The target is the hydrogenase maturation nickel metallochaperone HypA from Planctomycetota: MHEMSLAQSLLDIARADVDAHPGLHPRLVRIAVGELASVEPKLLELAWREIGAELGSPAPQLEVDYCPCVQTCPTCGPVPDRQPGSWMRLCPSCDATLHVTGGDELDFVEIEYDLPE

The starting binder is a nanobody, numbered sequentially along its chain: EVQLVESGGGLVQAGGFLRLSCELRGSIISNPNMAWFRQAPGKEREFVAGMNSREYYAEFVKGRFTISRDNAKSTVYLQMSSLKPEDTAIYFCARPPRYPRYFTPETLDYWGRGTQVTVSS

Co-folded model of the target and the binder:
Amino acid sequence: MHEMSLAQSLLDIARADVDAHPGLHPRLVRIAVGELASVEPKLLELAWREIGAELGSPAPQLEVDYCPCVQTCPTCGPVPDRQPGSWMRLCPSCDATLHVTGGDELDFVEIEYDLPE
Amino acid sequence: EVQLVESGGGLVQAGGFLRLSCELRGSIISNPNMAWFRQAPGKEREFVAGMNSREYYAEFVKGRFTISRDNAKSTVYLQMSSLKPEDTAIYFCARPPRYPRYFTPETLDYWGRGTQVTVSS
Repeated sequence: MHEMSLAQSLLDIARADVDAHPGLHPRLVRIAVGELASVEPKLLELAWREIGAELGSPAPQLEVDYCPCVQTCPTCGPVPDRQPGSWMRLCPSCDATLHVTGGDELDFVEIEYDLPE
Repeated sequence: EVQLVESGGGLVQAGGFLRLSCELRGSIISNPNMAWFRQAPGKEREFVAGMNSREYYAEFVKGRFTISRDNAKSTVYLQMSSLKPEDTAIYFCARPPRYPRYFTPETLDYWGRGTQVTVSS
């Protein structure tokens, strides 16, 4: 499964971070996933539940920030109020081909640790 | 409870260097999502640089400022070089609630008190 392979890669990154914070328990791992990254966040979360316990007990939560793409007309500027999951090739105002930016995120963002007692 | 504490501001001559620090207190976060803004007298706060998994810079500071972090200390830095009098401002750090593609004052939850940077000619 593509999401399981990604989850393992994220776990490896997270483990390196956890090893650099000895004595601290990871509470939350945050990542960013772009609209165009071809990753289903729910499947990624399920894969994480299978392997995340390696980082600590209890296992840290995975929080996935979804990052939509921005579609921009070279003449009219950004397309406003685009609905999630919609895709347009042409500007609704002038039919020019839209330029796409963003949405390619597959980024490890941060780990939040429990405060020491 | 969560606090952002800036330090490292001061008076420096044009062409000089400063390193600003922004420490997150009350939570321990590796790779903290933080941004630097500045406000000169008579102007609105403006984005300077921001960091999440990527680094972002305002056009006016490209090549002169570098954002970095020390994940063990939950601290983000702004290394400023080739400083100009127009860089004189109060510099604020801020933390967004989510992974931001756009750093704006309206999307940021936590703000520090600011640190003054003054660049003399």

The site centres on the target's acidic strand from Asp107 to Tyr113, with neighbouring strands and loops and a helix carrying Asp17. The binder's CDR1 runs along this strand, CDR2 meets Asp104 and Asp107, and CDR3 reaches Asp65 and Glu110. All structures and effects on binding come from computation, not experiment. Each candidate is built from the baseline, the best design so far.

Following the edit of asparagine 31 to arginine in CDR1, the complex is predicted to be about equally stable. Asn31 rests against the target's Glu110, and arginine keeps that contact while reaching Phe108. Despite its charge it forms no salt bridge, and the edit is not retained.

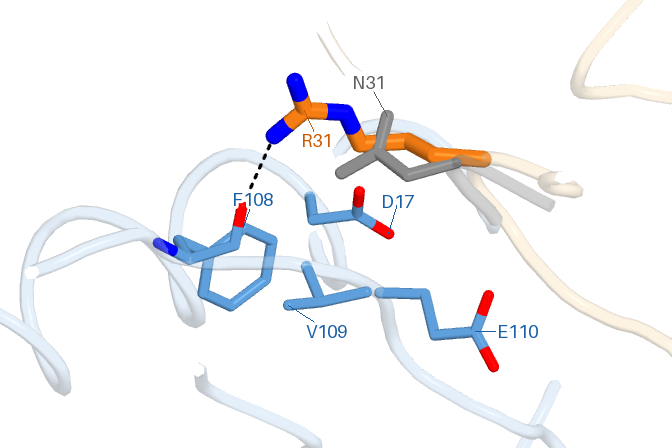
Asparagine 31 to arginine near the target's Phe108 and Glu110, with the old side chain gray, the new one orange and target residues blue. Dashes in these pictures mark polar contacts in a single prediction; the discussion ignores those that don't recur across predictions.

The binder with serine 53 to alanine in CDR2 is a comparable hit to the baseline in the prediction. Ser53 touches and hydrogen-bonds to the target's Asp107, whereas alanine makes no lasting contact. The hydroxyl thus appears dispensable here. The baseline stands.

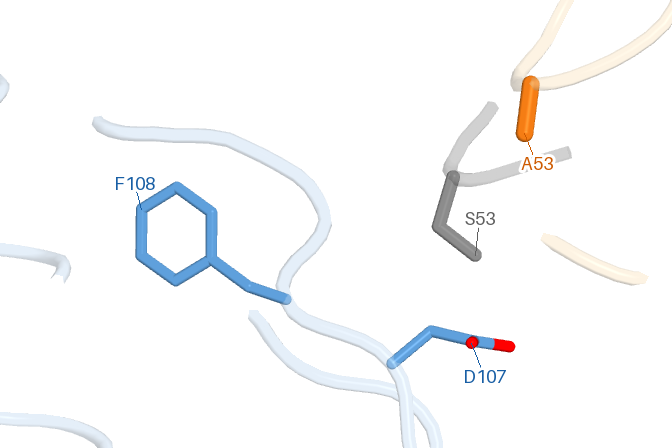
Serine 53 to alanine beside the target's Asp107 and Phe108.

Against the target, asparagine 31 to leucine with arginine 95 to threonine makes for a far worse predicted binder. The candidate cannot be placed reliably, so its contacts are unknown. In the baseline, Arg95 of CDR3 forms a salt bridge with the target's Glu110, which threonine cannot supply. That loss is a plausible cause, although the leucine may also contribute.

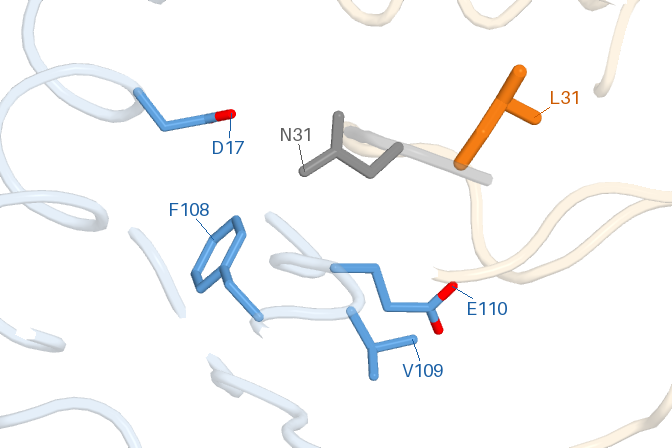
Asparagine 31 to leucine, laid onto the baseline's pose near the target's Phe108 and Glu110.

The next candidate combines serine 27 to phenylalanine with arginine 98 to isoleucine, and is predicted to be the weaker binder. Its placement is uncertain. Ser27 hydrogen-bonds to the target's Glu112 and Arg98 grazes Asp65, so both edits put nonpolar groups where polar ones face carboxylates. Either could be responsible.

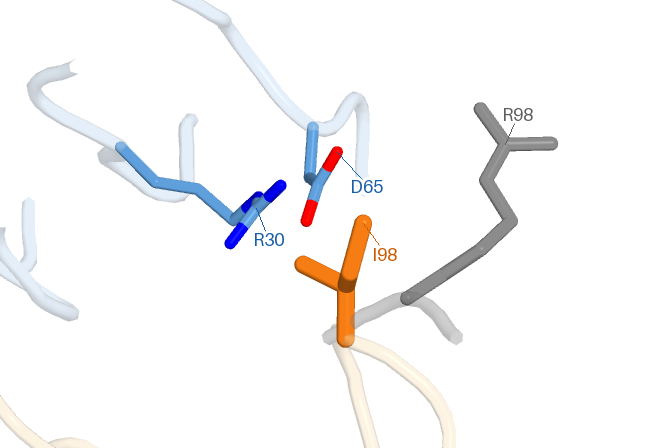
Arginine 98 to isoleucine, overlaid on the baseline's pose beside the target's Arg30 and Asp65.

With serine 53 to leucine, predicted binding weakens. No dependable binding geometry emerges. Alanine also gives up the hydrogen bond to the target's Asp107 and is tolerated, so leucine's bulk is the likelier problem.

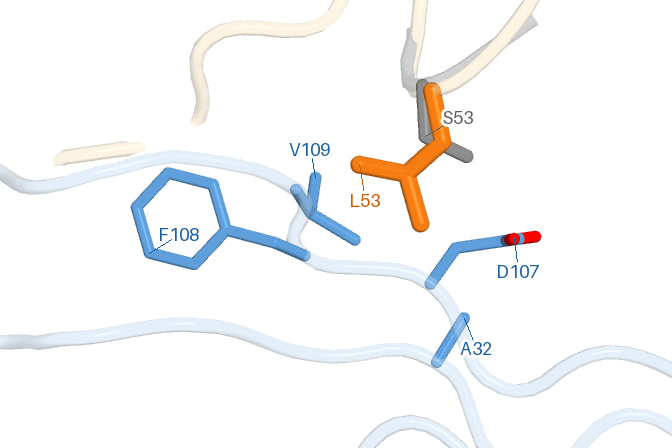
Serine 53 to leucine, superimposed on the baseline's pose near the target's Asp107, Phe108 and Val109.

Following serine 53 to aspartate and tyrosine 99 to phenylalanine, the modelled complex is less stable. Its arrangement is unresolved. In the baseline, Tyr99 of CDR3 lies against the target's Ala32, Asp65 and Val109 and hydrogen-bonds to Asp107. Phenylalanine lacks the hydroxyl for that bond, and aspartate would bring a negative charge toward the same carboxylate. The two effects cannot be separated.

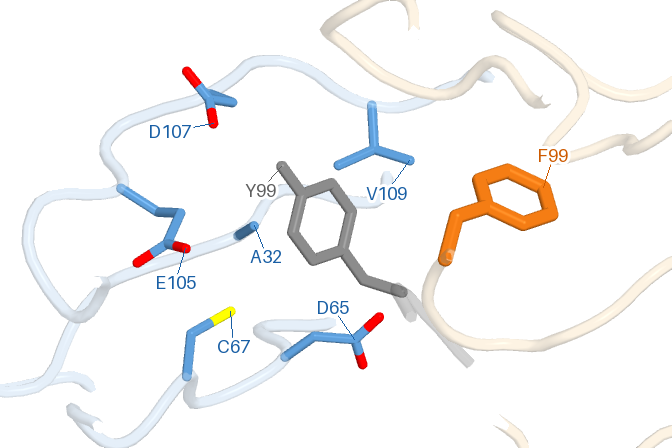
Tyrosine 99 to phenylalanine, laid onto the baseline's pose among the target's Ala32, Asp65, Asp107 and Val109.

The binder with serine 30 to threonine is a weaker predicted hit than the baseline. Ser30 of CDR1 hydrogen-bonds to the target's Asp17 and to the backbone of Ile111, and also pairs with Ile111 main chain to main chain. Threonine keeps a hydroxyl but yields no trustworthy placement, suggesting little room for its extra methyl group.

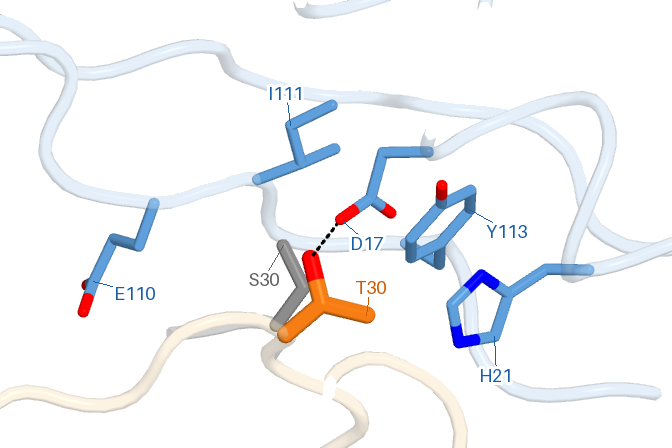
Serine 30 to threonine near the target's Asp17 and Ile111.

Isoleucine 28 to glycine, together with arginine 98 to tyrosine, makes for a worse binder in the computation. The new contacts cannot be assigned. Ile28 sits against the target's Leu24, Tyr113 and Leu115 and shares a backbone hydrogen bond with Tyr113. Glycine removes the hydrophobic side chain and may loosen the loop, though replacing the binder's Arg98 near the target's Asp65 could matter too.

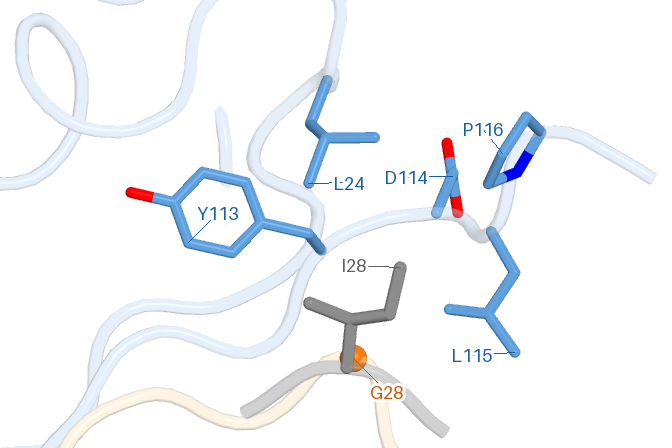
Isoleucine 28 to glycine beside the target's Leu24, Tyr113 and Leu115.

A candidate carrying glycine 26 to alanine and serine 53 to proline is expected to be the weaker binder. Its position on the target is unclear. Gly26 only brushes the target's Leu115, while Ser53 bonds to Asp107. Both edits restrict backbone geometry, so either might distort its loop.

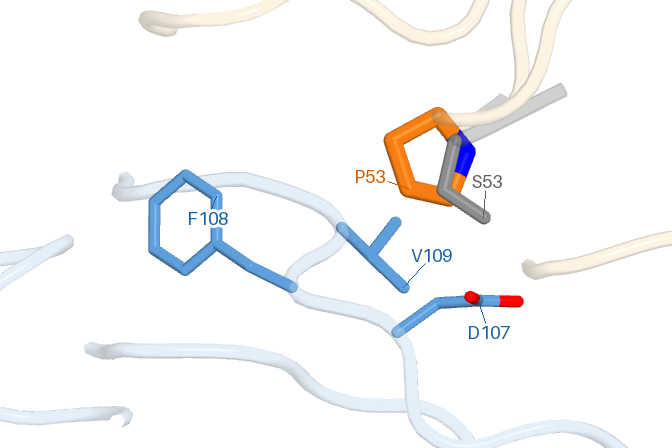
Serine 53 to proline near the target's Asp107, Phe108 and Val109.

With arginine 101 to methionine in CDR3, predicted binding holds steady. Arg101 forms a salt bridge with the target's Glu105 and a hydrogen bond to the backbone of Pro68. Methionine keeps neither, but the binder's Pro100 now meets the target's Cys67. The arginine's bonds may be worth little, or the new contact may offset them. The starting design remains the baseline.

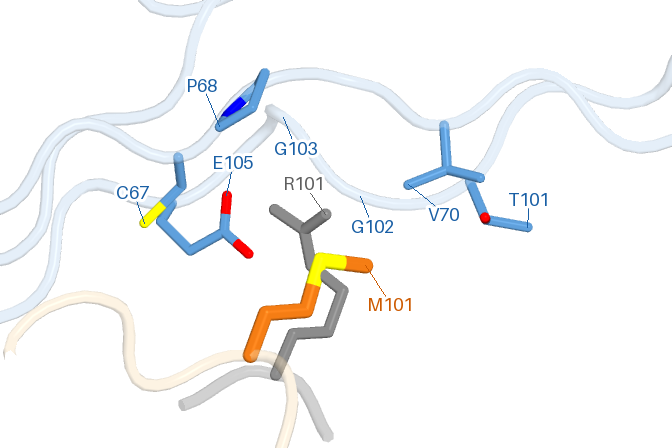
Arginine 101 to methionine near the target's Cys67, Pro68 and Glu105.

Following serine 27 to lysine and arginine 95 to lysine, the complex is predicted to be more stable. Lys27 replaces a hydrogen bond to the target's Glu112 with packing and a salt bridge, despite approaching the target's Arg27. Lys95 keeps the bridge to Glu110 without arginine's close approach to the target's Arg30. The binder's Ser30 loses its side-chain bond to the target's Ile111 backbone. Charge pairing may explain the gain, but neither edit is isolated. Both enter the baseline.

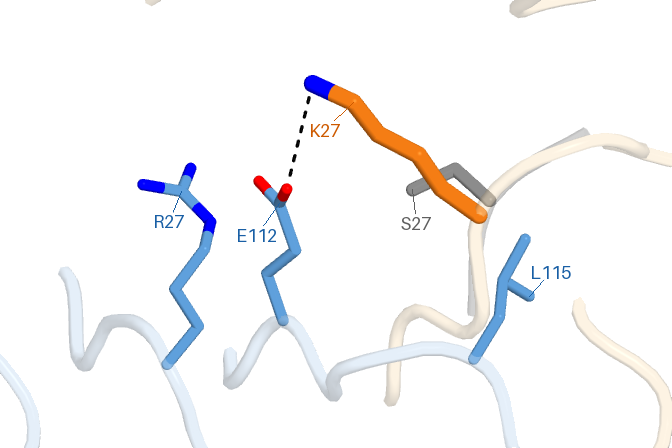
Serine 27 to lysine beside the target's Arg27, Glu112 and Leu115.

The binder with asparagine 31 to arginine and proline 32 to leucine is a stronger predicted hit than the baseline. Position 31 shifts from the target's Glu110 to Phe108 and Val109, while Leu32 gives up proline's faint contact with Glu110. The binder's Arg101 gains a salt bridge to the target's Glu105, but Ser53 loses Asp107 and Tyr99 loses Cys67. Arg31 alone was neutral on the starting design, so removing proline may help CDR1 accommodate it, although the contacts do not establish this. Both edits are carried forward.

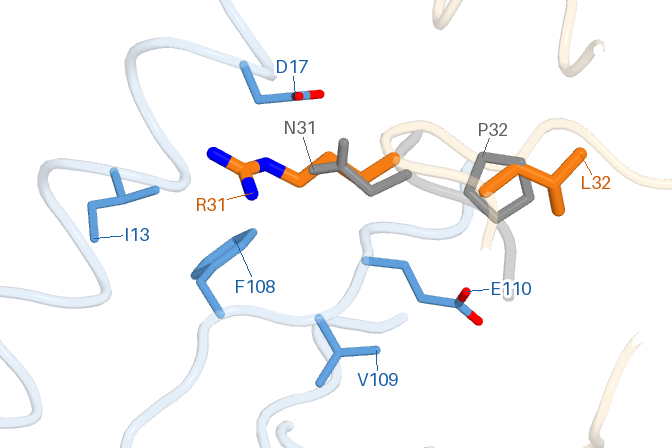
Asparagine 31 to arginine and proline 32 to leucine near the target's Phe108, Val109 and Glu110.

Against the target, asparagine 33 to serine makes for a better predicted binder. Asn33 only skims the target's Val109 and Glu110, whereas Ser33 makes a backbone hydrogen bond to Glu110. In CDR2, Ser53 regains the target's Asp107 and Arg54 forms a salt bridge with Asp104. The smaller side chain probably lets both loops settle closer. This candidate becomes the baseline.

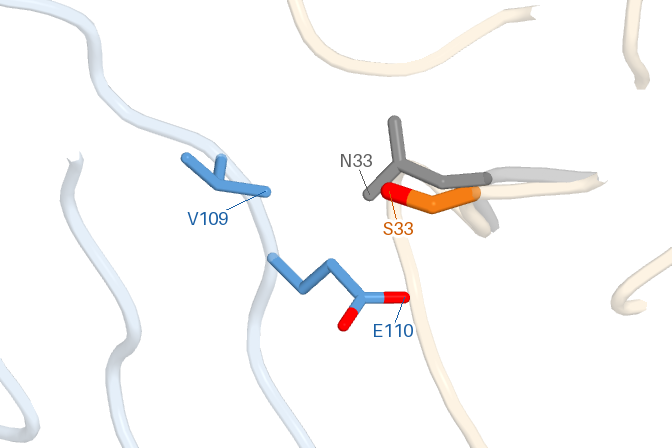
Asparagine 33 to serine beside the target's Val109 and Glu110.

The arginine 31 to glutamine candidate is computed to be the weaker binder. Both side chains lie against the target's Phe108, so the contacts do not explain the difference. Positive charge may help near this acidic surface, but only in context, given arginine's neutral result on the starting design. Arg31 stays.

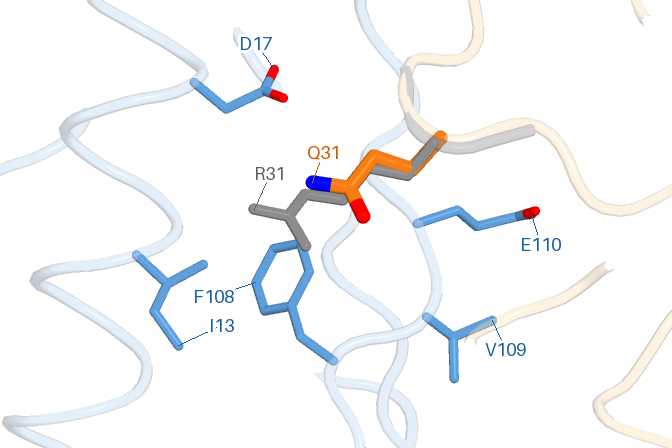
Arginine 31 to glutamine near the target's Asp17, Phe108 and Glu110.

With glutamate 55 to threonine and lysine 95 to arginine, predicted binding improves. Neither residue at CDR2 position 55 holds a contact with the target. Arg95 keeps the salt bridge to Glu110 and again approaches the target's Arg30, so that like-charge pairing is evidently tolerable. Removing a negative charge may ease binding to an acidic site, but the credit cannot be divided. Both edits are kept, returning position 95 to its starting residue.

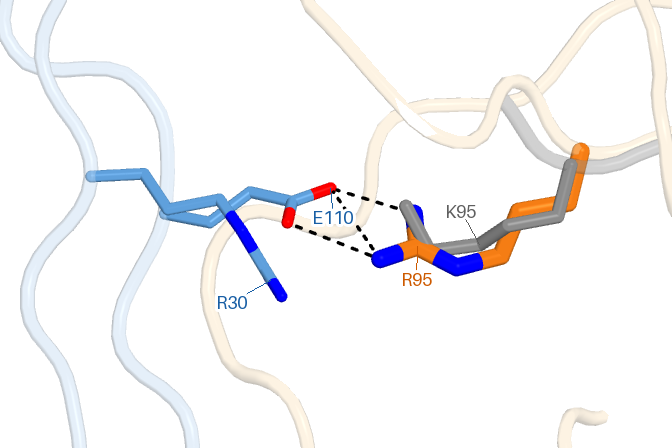
Lysine 95 to arginine beside the target's Arg30 and Glu110.

Following isoleucine 29 to phenylalanine and arginine 31 to tyrosine, the modelled complex is far less stable. Phe29 lies against the target's Glu110 and Glu112, as isoleucine does. Tyr31 adds Asp17 and Glu110 to the Phe108 contact, and the binder's Lys27 regains a salt bridge to Glu112 that had lapsed. These added contacts do not account for the decline. Two rings may crowd CDR1, and the lost charge may also count.

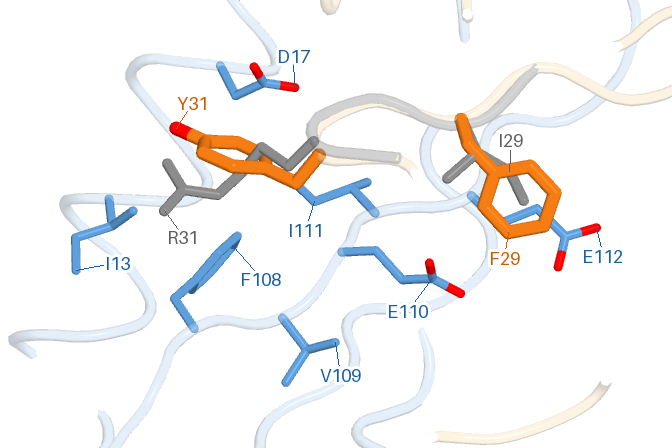
Isoleucine 29 to phenylalanine and arginine 31 to tyrosine near the target's Asp17, Phe108, Glu110 and Glu112.

The binder with tyrosine 99 to asparagine is a weaker predicted hit than the baseline. Tyr99 touches the target's Ala32, Asp65, Cys67, Glu105 and Val109, bonding to Asp65 through the backbone and to Asp107. Asparagine retains only a marginal contact with Cys67. The binder's Arg101 picks up the target's Gly102 and a salt bridge to Glu105, apparently too little to replace the ring and its bonds.

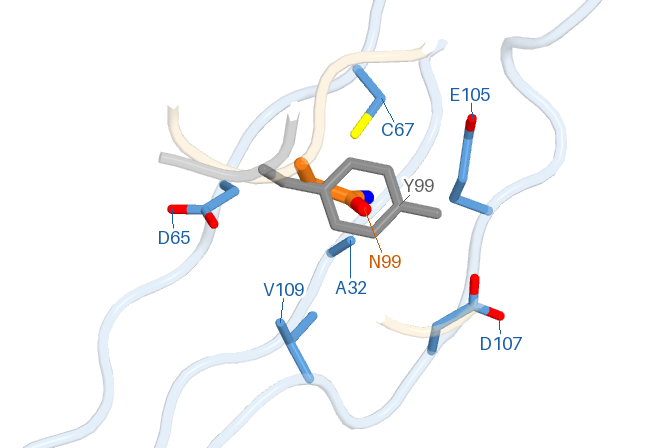
Tyrosine 99 to asparagine among the target's Ala32, Asp65, Cys67, Asp107 and Val109.

Against the target, lysine 27 to leucine makes for a worse predicted binder. In this baseline Lys27 only grazes the target's Glu112 and Leu115. Leucine touches these and Tyr113 just as lightly, and the binder's Tyr99 loses the target's Glu105. Lysine may offer an attraction to Glu112 even without a steady salt bridge, and it is retained.

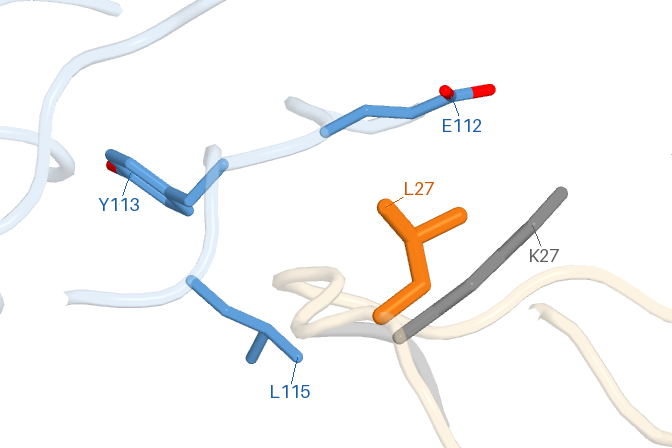
Lysine 27 to leucine near the target's Glu112, Tyr113 and Leu115.

The best design overall carries serine 27 to lysine, asparagine 31 to arginine, proline 32 to leucine, asparagine 33 to serine and glutamate 55 to threonine. It is predicted to bind far better than the starting design, and its interface is modelled with confidence: EVQLVESGGGLVQAGGFLRLSCELRGKIISRLSMAWFRQAPGKEREFVAGMNSRTYYAEFVKGRFTISRDNAKSTVYLQMSSLKPEDTAIYFCARPPRYPRYFTPETLDYWGRGTQVTVSS

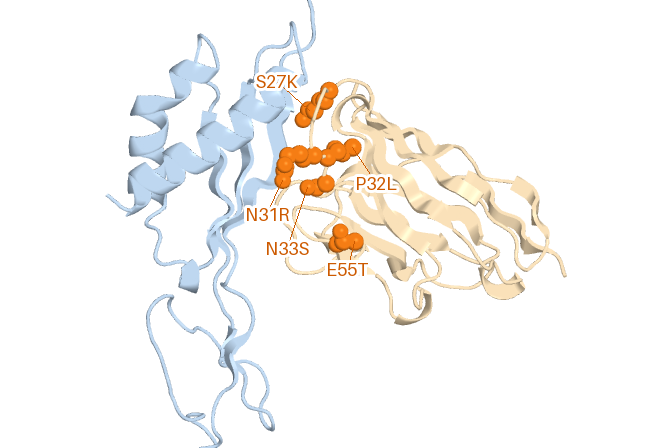
The final complex, with the target pale blue, the binder pale orange and side chains that differ from the start as orange spheres.

The predictions favor a binder whose CDR1 pairs with the target's strand through backbone hydrogen bonds, from Ile28 to Tyr113, Ser30 to Ile111 and Ser33 to Glu110. The binder's position 28 suits a hydrophobic side chain against the target's Leu24, Tyr113 and Leu115, while positions 30 and 33 suit small, polar serines. In CDR3, tyrosine at 99 supplies both broad packing and a hydrogen bond to the target's Asp107.

Positive charge is generally favored around this acidic site: arginine or lysine at binder position 95 for the target's Glu110, lysine at 27 and, in the edited loop, arginine at 31. The binder's Arg54 pairs with the target's Asp104 and Asp107, though it is never varied, while Arg101 appears replaceable. Position 53 accepts serine or alanine. The predictions argue against leucine at 53 or 27, threonine at 30 and asparagine at 99. Paired edits also caution against removing the charge at 95, stripping the side chain at 28, or placing aromatic rings at both 29 and 31.